# Design review: a minibinder against MraZ

The target is the transcriptional regulator MraZ from a Verrucomicrobiota bacterium.

Target sequence: MESPQGVQSIFTGEFRHAMDAKNRVTIPSRWRRGEIDEFFAIPNLKGGFMMVMPPGEFTRLAAKVEHDLSLKPDERTKFLRQFSSKAQHVTGDKQGRIVLPDEQCKLLKLQSEVVLVGNYFRFEIWDPETWQKATEEDGPTFSYLLERIGI

Starting binder, a helical minibinder of 91 residues: GRDPRSPEFLREFLRELRRRLEREFPGIDFDRKMRDLARSLAFFARFFKSPESARRIMRSVVEGVILDGKSGEELRRLSEALREFFREFFR

Computed backbone of the complex, before any changes:
């Protein structure tokens, strides 16, 4: 017998939502664990999207890097500094909306309409045009990987 | 009540959590995960805006660390133990 409340949040699907003038975006109802959800938002400027994750996923990723012996100590420190310093706490309201940080939205071209994309233990928020280009570039790799793992 | 940001509260939380986990799962070594939790919860304490916010953040962090790498029956049993622990500790 498994309890949904005891399992890590899993984010699947692709959704388009308006973003209002105060940078509010509605989180899909199937991604909500309760009335109020806690997240951390981190911009991935090179990738062109905002990563959004529960505190547990943030911790898990930080611990993974901290314990990764294939990285030099200064590389781990630099990553954790960027990862932590760019993270902003975002809380969902009772209507399931989150307010995205204004500076990050400007840097990532998030305005008026965004695409919310599940990424298993986290989700991503994309400018629609940037997302379109990314999916066009990623298609062949996904097909190859499905074949490689036997699906 | 107690201030979730205080080192005393967090130490008691971690002590009680470890006791519960070691009692129910004596074959699992929790040392590294408990150290990661201690560091992480100390970091996240600044974001505890209310007792309810603290509970939500702490639960997310504990689940992310304790359940990492677990699957099948072990995941189910650990998840249940964590649910019971949070219900009892925050009663």
């Amino acid at each position: 017998m498994e309890s949904p409340q005891g399992v890590q949040s899993i984010f699947t699907g692709e959704f388009r939502h308006a973003m209002d003038a105060k940078n509010r975006v509605t989180i899909p109802s199937r991604w909500r664990r309760g009335e109020i959800d806690e997240f951390f938002a981190i911009p991935n400027l090179k990738g062109g999207f905002m990563m959004v994750m529960p505190p547990g996923e943030f911790t898990r990723l930080a611990a993974k890097v901290e314990h990764d012996l294939s990285l030099k100590p200064d590389e781990r420190t630099k990553f954790l500094r960027q990862f932590s310093s760019k993270a902003q706490h975002v809380t969902g309201d009772k209507q399931g909306r989150i307010v995205l940080p204004d500076e990050q939205c400007k840097l990532l071209k998030l305005q008026s309409e965004v695409v919310l994309v599940g990424n298993y233990f986290r989700f991503e928020i994309w400018d629609p045009e940037t997302w379109q280009k990314a999916t066009e570039e990623d298609g062949p790799t996904f097909s190859y990987l499905l074949e490689r793992i036997g699906i | 009540g107690r201030d979730p940001r205080s080192p005393e509260f967090l130490r008691e939380f971690l002590r009680e959590l470890r006791r519960r986990l070691e009692r129910e799962f004596p074959g699992i070594d929790f040392d590294r995960k408990m150290r990661d939790l201690a560091r992480s919860l100390a970091f996240f304490a600044r974001f505890f805006k209310s007792p309810e916010s603290a509970r939500r953040i702490m639960r997310s962090v504990v689940e992310g660390v304790i359940l990492d790498g677990k699957s099948g029956e072990e995941l189910r049993r650990l998840s249940e133990a964590l649910r019971e622990f949070f219900r009892e500790f925050f009663r």

The site on the target combines a helical stretch (P55, G56, F58, T59, R60, A63, E66 and H67), strand residues (E38, F40, H89 and T91) and loops (Q5 to Q8, R33, I36 and P54). The binder faces it mainly with helices 2 and 3.

All complexes here are computer models, and the binding outcomes are predicted from them rather than measured. Each variant is compared with the parent sequence, meaning the best design up to that point. Residues belong to the binder unless identified as the target's.

## 1. G27E

G27 lies in a loop and has no steady contact with the target. With glutamate here, predicted binding is essentially unchanged, and the parent sequence stays. E27 also finds no partner, which probably explains why the added charge matters little.

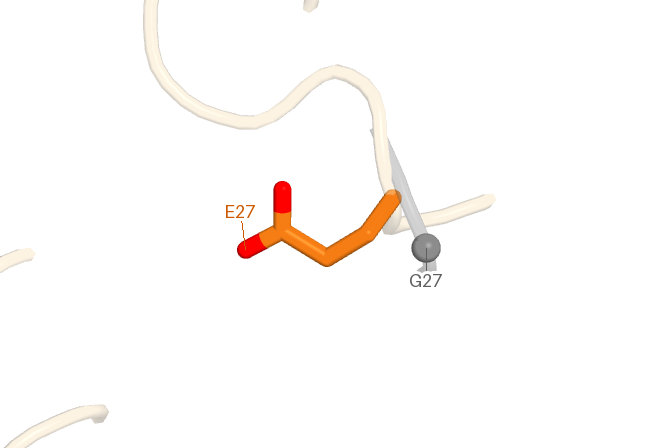
G27E, with the old residue in gray and the new in orange; target residues, blue in close-ups, are too distant to appear here. Each close-up shows one of several predicted models, with close polar atoms joined by dashes; the description keeps to bonds found in a majority of the models.

## 2. F44R

F44, in helix 2, rests against target F40, P55 and F58. The arginine variant is expected to be a much weaker binder and is dropped. It has no reliably modeled binding position. A likely reason is the cost of burying a charged group among nonpolar rings.

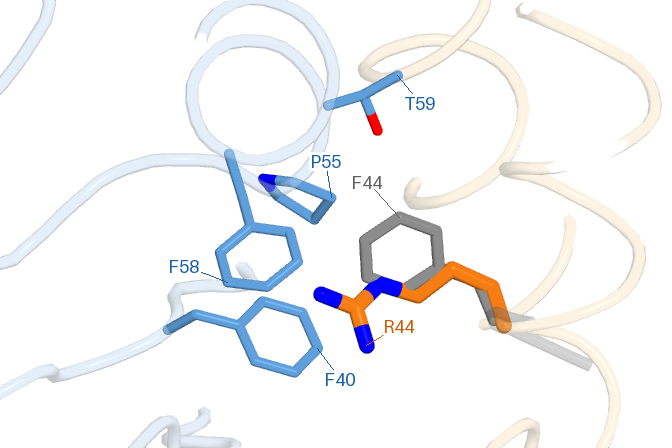
F44R overlaid on the parent's pose, with target F40, P55, F58 and T59.

## 3. R76K

R76, in helix 4, makes no lasting contact with the target. Predicted binding is about the same with lysine, so R76 remains. K76 keeps the positive charge and likewise engages nothing, leaving little reason for the interface to respond.

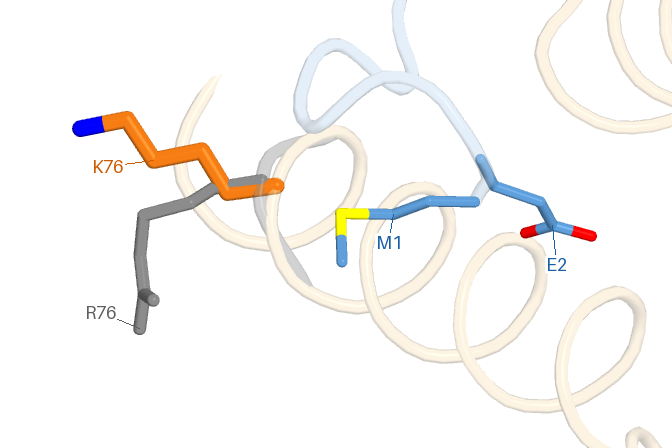
R76K, with target M1 and E2.

## 4. F44H/A45I/V62A

Of these positions, only F44 steadily touches the target, at its F40, P55 and F58; A45 in helix 2 and V62 in helix 3 do not. Predicted binding is improved, and this variant becomes the parent sequence.

Of those packing partners H44 retains only target F40, while I45 and A62 have none. V65 also loses its contact with target T59. These contacts do not explain the gain, and no single substitution can be credited. Histidine may be acceptable where arginine is not because it is a compact ring that can remain neutral.

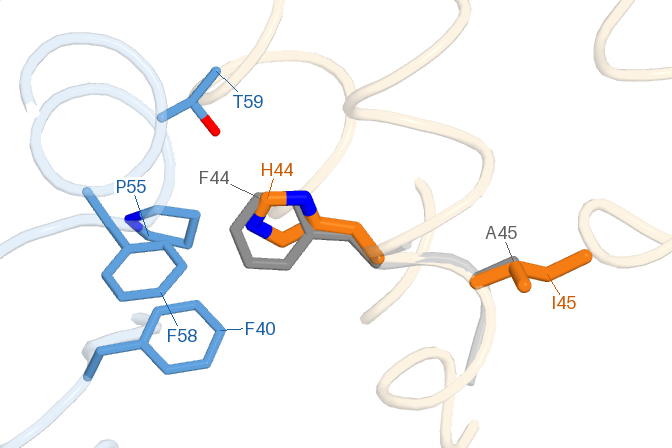
F44H and A45I, with target F40, P55, F58 and T59.

## 5. F47V/D68Q/E80A

F47 in helix 2 lies against target F40 and H89, and loop residue D68 forms a salt bridge with target R60. E80 in helix 4 has no steady partner. The combination is predicted to destabilize the complex greatly and is not kept.

No dependable bound arrangement emerges. Valine lacks the ring's reach and glutamine lacks aspartate's charge, so either loss could contribute, but their effects cannot be separated.

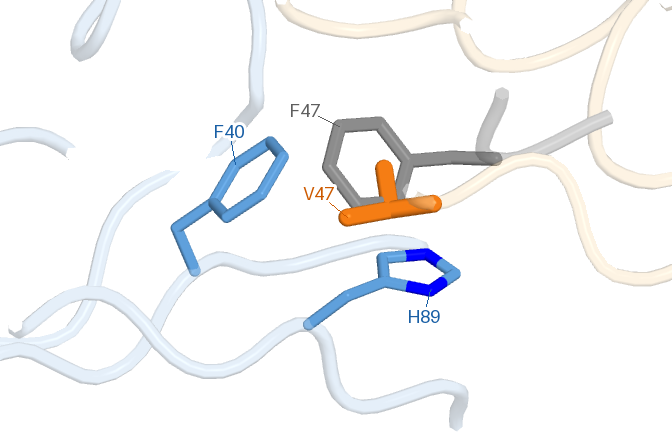
F47V, with target F40 and H89.

## 6. V61D

V61, in helix 3, sits against target P55 and T59. Aspartate is computed to be highly unfavorable, and valine stays. The binder can no longer be placed with confidence. A carboxylate here would probably have to shed water without gaining a compensating positive partner.

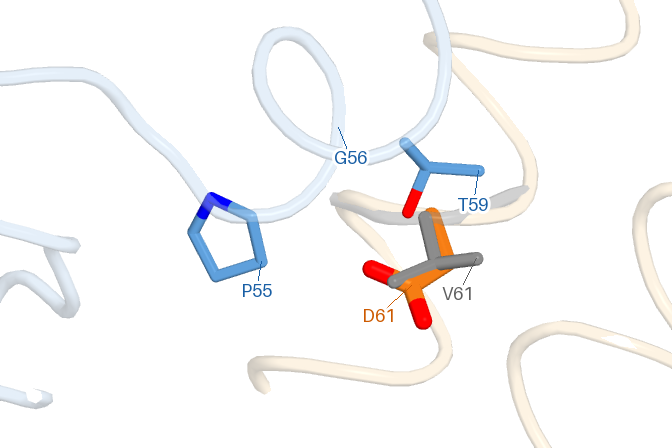
V61D overlaid on the parent's pose, with target P55, G56 and T59.

## 7. F43L

F43, in helix 2, touches target F58. Predicted binding is sharply reduced with leucine, so the parent sequence is retained.

L43 has no steady target contact. Contacts appear elsewhere, between H44 and target F58, I57 and target H89, and V65 and target T59, but do not compensate. The aromatic ring may help seat helix 2 in a way that the smaller, branched leucine cannot.

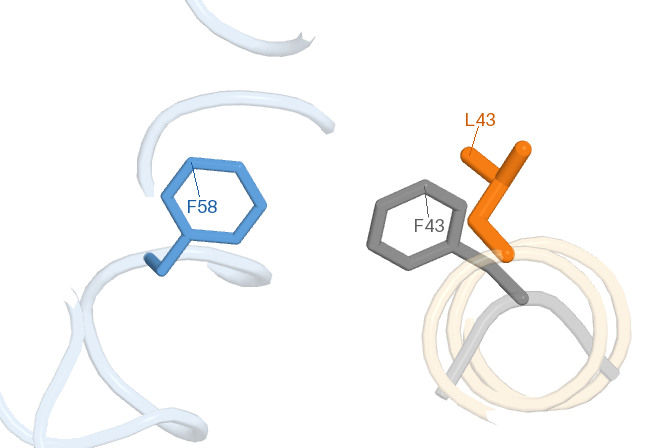
F43L, with target F58.

## 8. F47M

Here F47, which contacts target F40 and H89, is changed alone. The variant is expected to be a far weaker binder and is set aside.

M47 only grazes those residues, although V65 regains target T59. Since methionine is also hydrophobic, the position appears to need the broad, rigid face of a ring. This makes F47V a plausible contributor to the loss in variant 5.

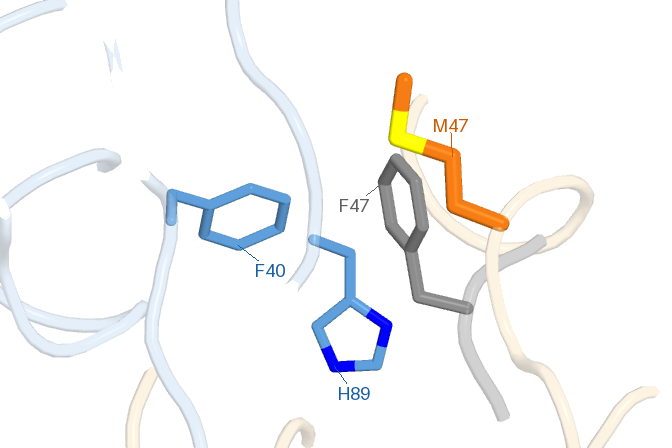
F47M, with target F40 and H89.

## 9. S40Y

S40, in helix 2, touches target T59 and hydrogen bonds to it. Tyrosine leaves predicted binding roughly unchanged and is not adopted.

Y40 lies along target T59 and A63 and hydrogen bonds to target E66, while F43 loses contact with target F58. Gains and losses may cancel. The result also suggests that losing the contact with target F58 is not the whole explanation for F43L.

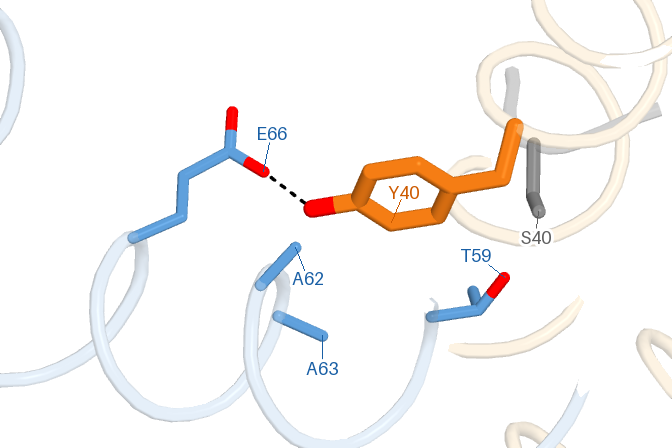
S40Y, with target T59, A62, A63 and E66.

## 10. I57K

I57, in helix 3, nestles against target E38 and P55. Lysine is predicted to destabilize the complex severely, so isoleucine stays. The models settle on no clear binding position. Although target E38 offers an opposite charge, this spot probably depends on close nonpolar packing that lysine cannot supply.

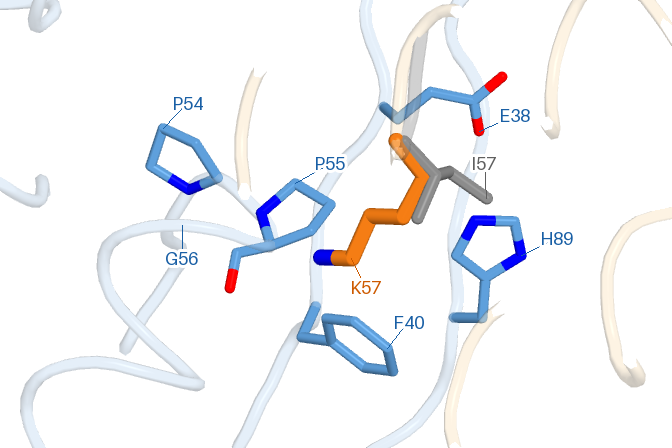
I57K overlaid on the parent's pose, with target residues including E38, F40, P55 and H89.

## 11. F47Q/G64H/L67F

F47 contacts target F40 and H89. In helix 3, G64 brushes target Q8, G56 and R60, and L67 rests on target V7 and Q8. Together the substitutions are computed to be very unfavorable, and none is carried forward.

The bound arrangement becomes uncertain. Removing the F47 ring could be enough, given variant 8, but larger side chains at 64 and 67 may also crowd the target.

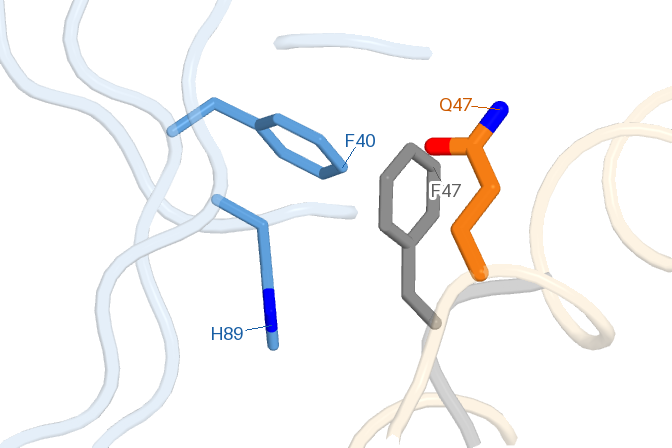
F47Q, with target F40 and H89.

## 12. R56K

R56, in helix 3, lies against target I36 and E38 and forms a salt bridge with the latter. Predicted binding is greatly reduced with lysine, and arginine is retained.

K56 pairs with target D37 instead, giving up the original contacts. Positive charge alone seems insufficient: arginine's longer reach and flat guanidinium group probably allow packing and charge pairing at once.

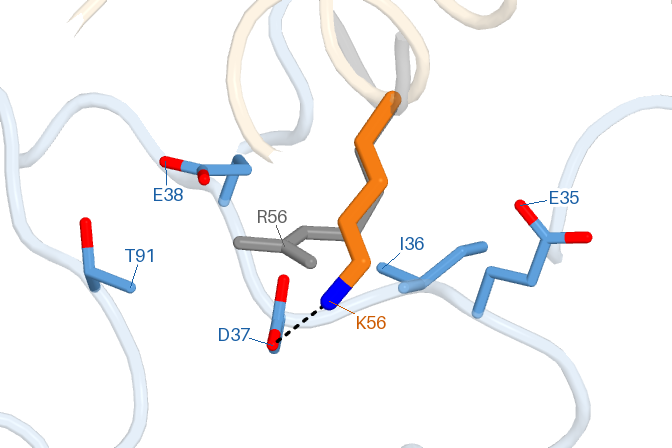
R56K, with target E35, I36, D37, E38 and T91.

## 13. S40G

This substitution removes the S40 side chain, which touches and hydrogen bonds to target T59. The variant is expected to be a much stronger binder and becomes the parent sequence, adding S40G to F44H/A45I/V62A.

G40 makes only faint contact with target T59, but D36 now reaches target A63, F43 reaches target F40, and H44 reaches target P55. Glycine usually costs helix stability, yet here it may let helix 2 settle more snugly. Tyrosine is tolerated at the same position, perhaps because its own contacts offset its bulk, so size alone does not set the outcome.

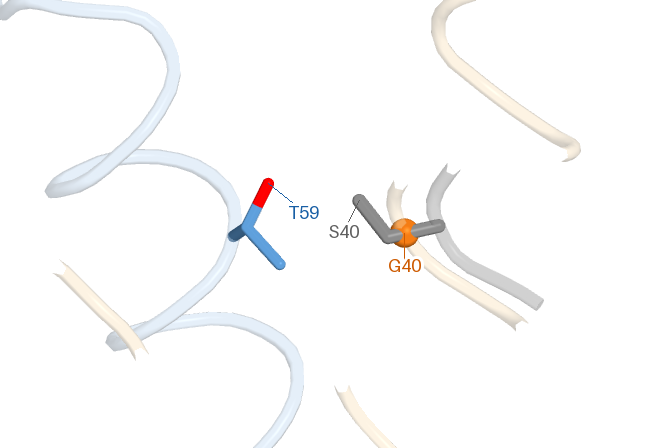
S40G, with target T59.

## 14. E63L

E63, in helix 3, contacts target V7 and forms a salt bridge with target R33. Leucine is computed to be about neutral, and the parent sequence stands.

L63 touches target G6 instead, and R59 no longer sits near the like-charged target R33. Relief of that repulsion may balance the lost salt bridge, or the bridge may simply contribute little.

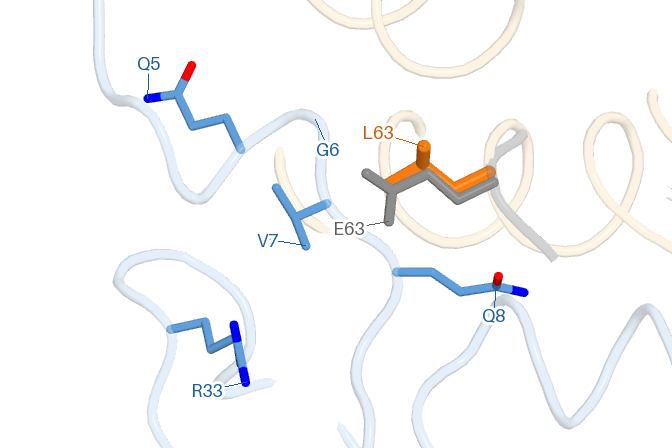
E63L, with target Q5, G6, V7, Q8 and R33.

## 15. R39T/R59Y/V61Y

R39 in helix 2 forms a salt bridge with target E66. In helix 3, R59 lies near target R33, and V61 contacts target P55 and T59. Predicted binding falls steeply, and the variant is discarded.

No trustworthy placement is available to inspect. Tyrosine may be too large for the space V61 fills, and the lost salt bridge could add to the cost, but neither effect is isolated.

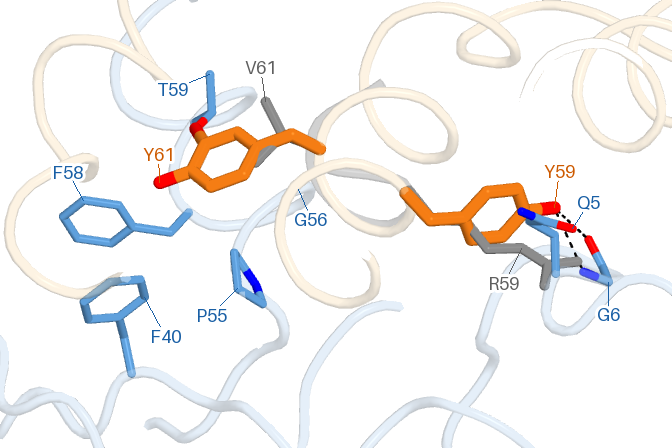
V61Y and R59Y, with target residues including G6, F40, P55, F58 and T59.

## 16. R32E

R32, in helix 2, leans on target H67. Reversing its charge leaves predicted binding about the same, so R32 stays. E32 touches the same histidine, suggesting that this contact depends little on the sign of the charge.

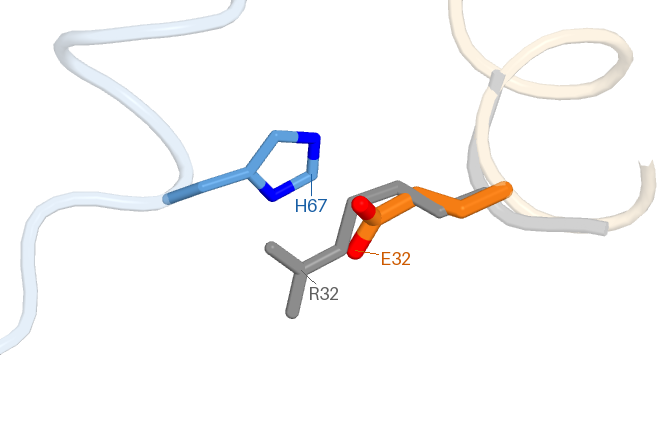
R32E, with target H67.

## 17. R59L

R59 places its positive charge near target R33. Leucine is predicted neither to stabilize nor to destabilize the complex appreciably, and is not kept.

L59 has no steady target contact. S79 gains a hydrogen bond to the backbone of target G6, and D36 is no longer close to the like-charged target E66. However, R83 now approaches target R33, and V65 loses target T59. These shifts may offset each other.

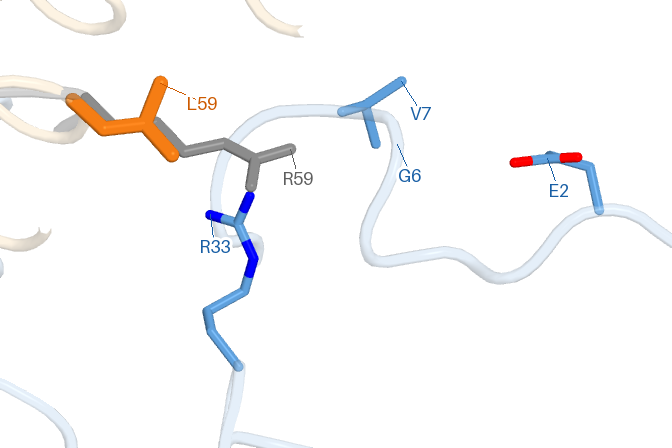
R59L, with target E2, G6, V7 and R33.

## The resulting design and what the predictions favor

The best design is variant 13, which carries S40G/F44H/A45I/V62A. It is expected to be a much stronger binder than the starting design, and its interface is modeled with confidence.

Final sequence: GRDPRSPEFLREFLRELRRRLEREFPGIDFDRKMRDLARGLAFHIRFFKSPESARRIMRSVAEGVILDGKSGEELRRLSEALREFFREFFR

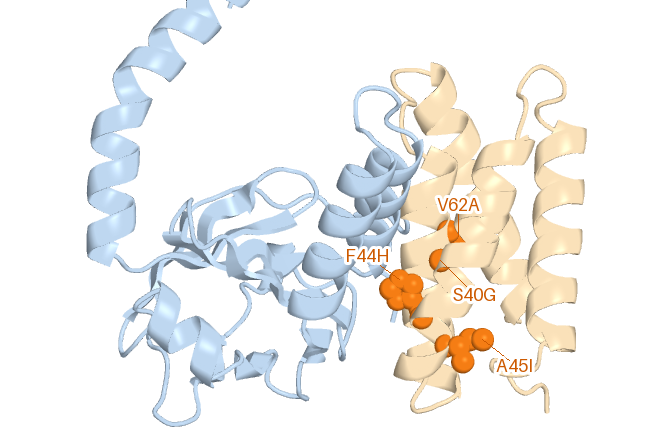
The whole final complex, with the target in pale blue, the binder in pale orange and the side chains that differ from the start as orange spheres.

The predictions favor a row of rings on helix 2 facing target F40, P55, F58 and H89. Phenylalanine is preferred at 43 and 47, where leucine and methionine, respectively, are poor replacements. Position 44 accommodates phenylalanine or histidine, although histidine appears only alongside A45I/V62A. Glycine is favored at 40, apparently because it lets neighboring residues pack more fully.

On helix 3, the models favor nonpolar I57 and V61 around target P55, and arginine at 56 against target I36 and E38. The salt bridges from R39 to target E66 and from D68 to target R60 are reasonable to preserve, as are G64 and L67, though none is tested alone. Positions 27, 32, 59, 63 and 76 each tolerate the substitution tried, without a predicted gain.

The predictions argue against placing charge in the nonpolar center at 44, 57 or 61, removing the rings at 43 or 47, and treating lysine as equivalent to arginine at 56.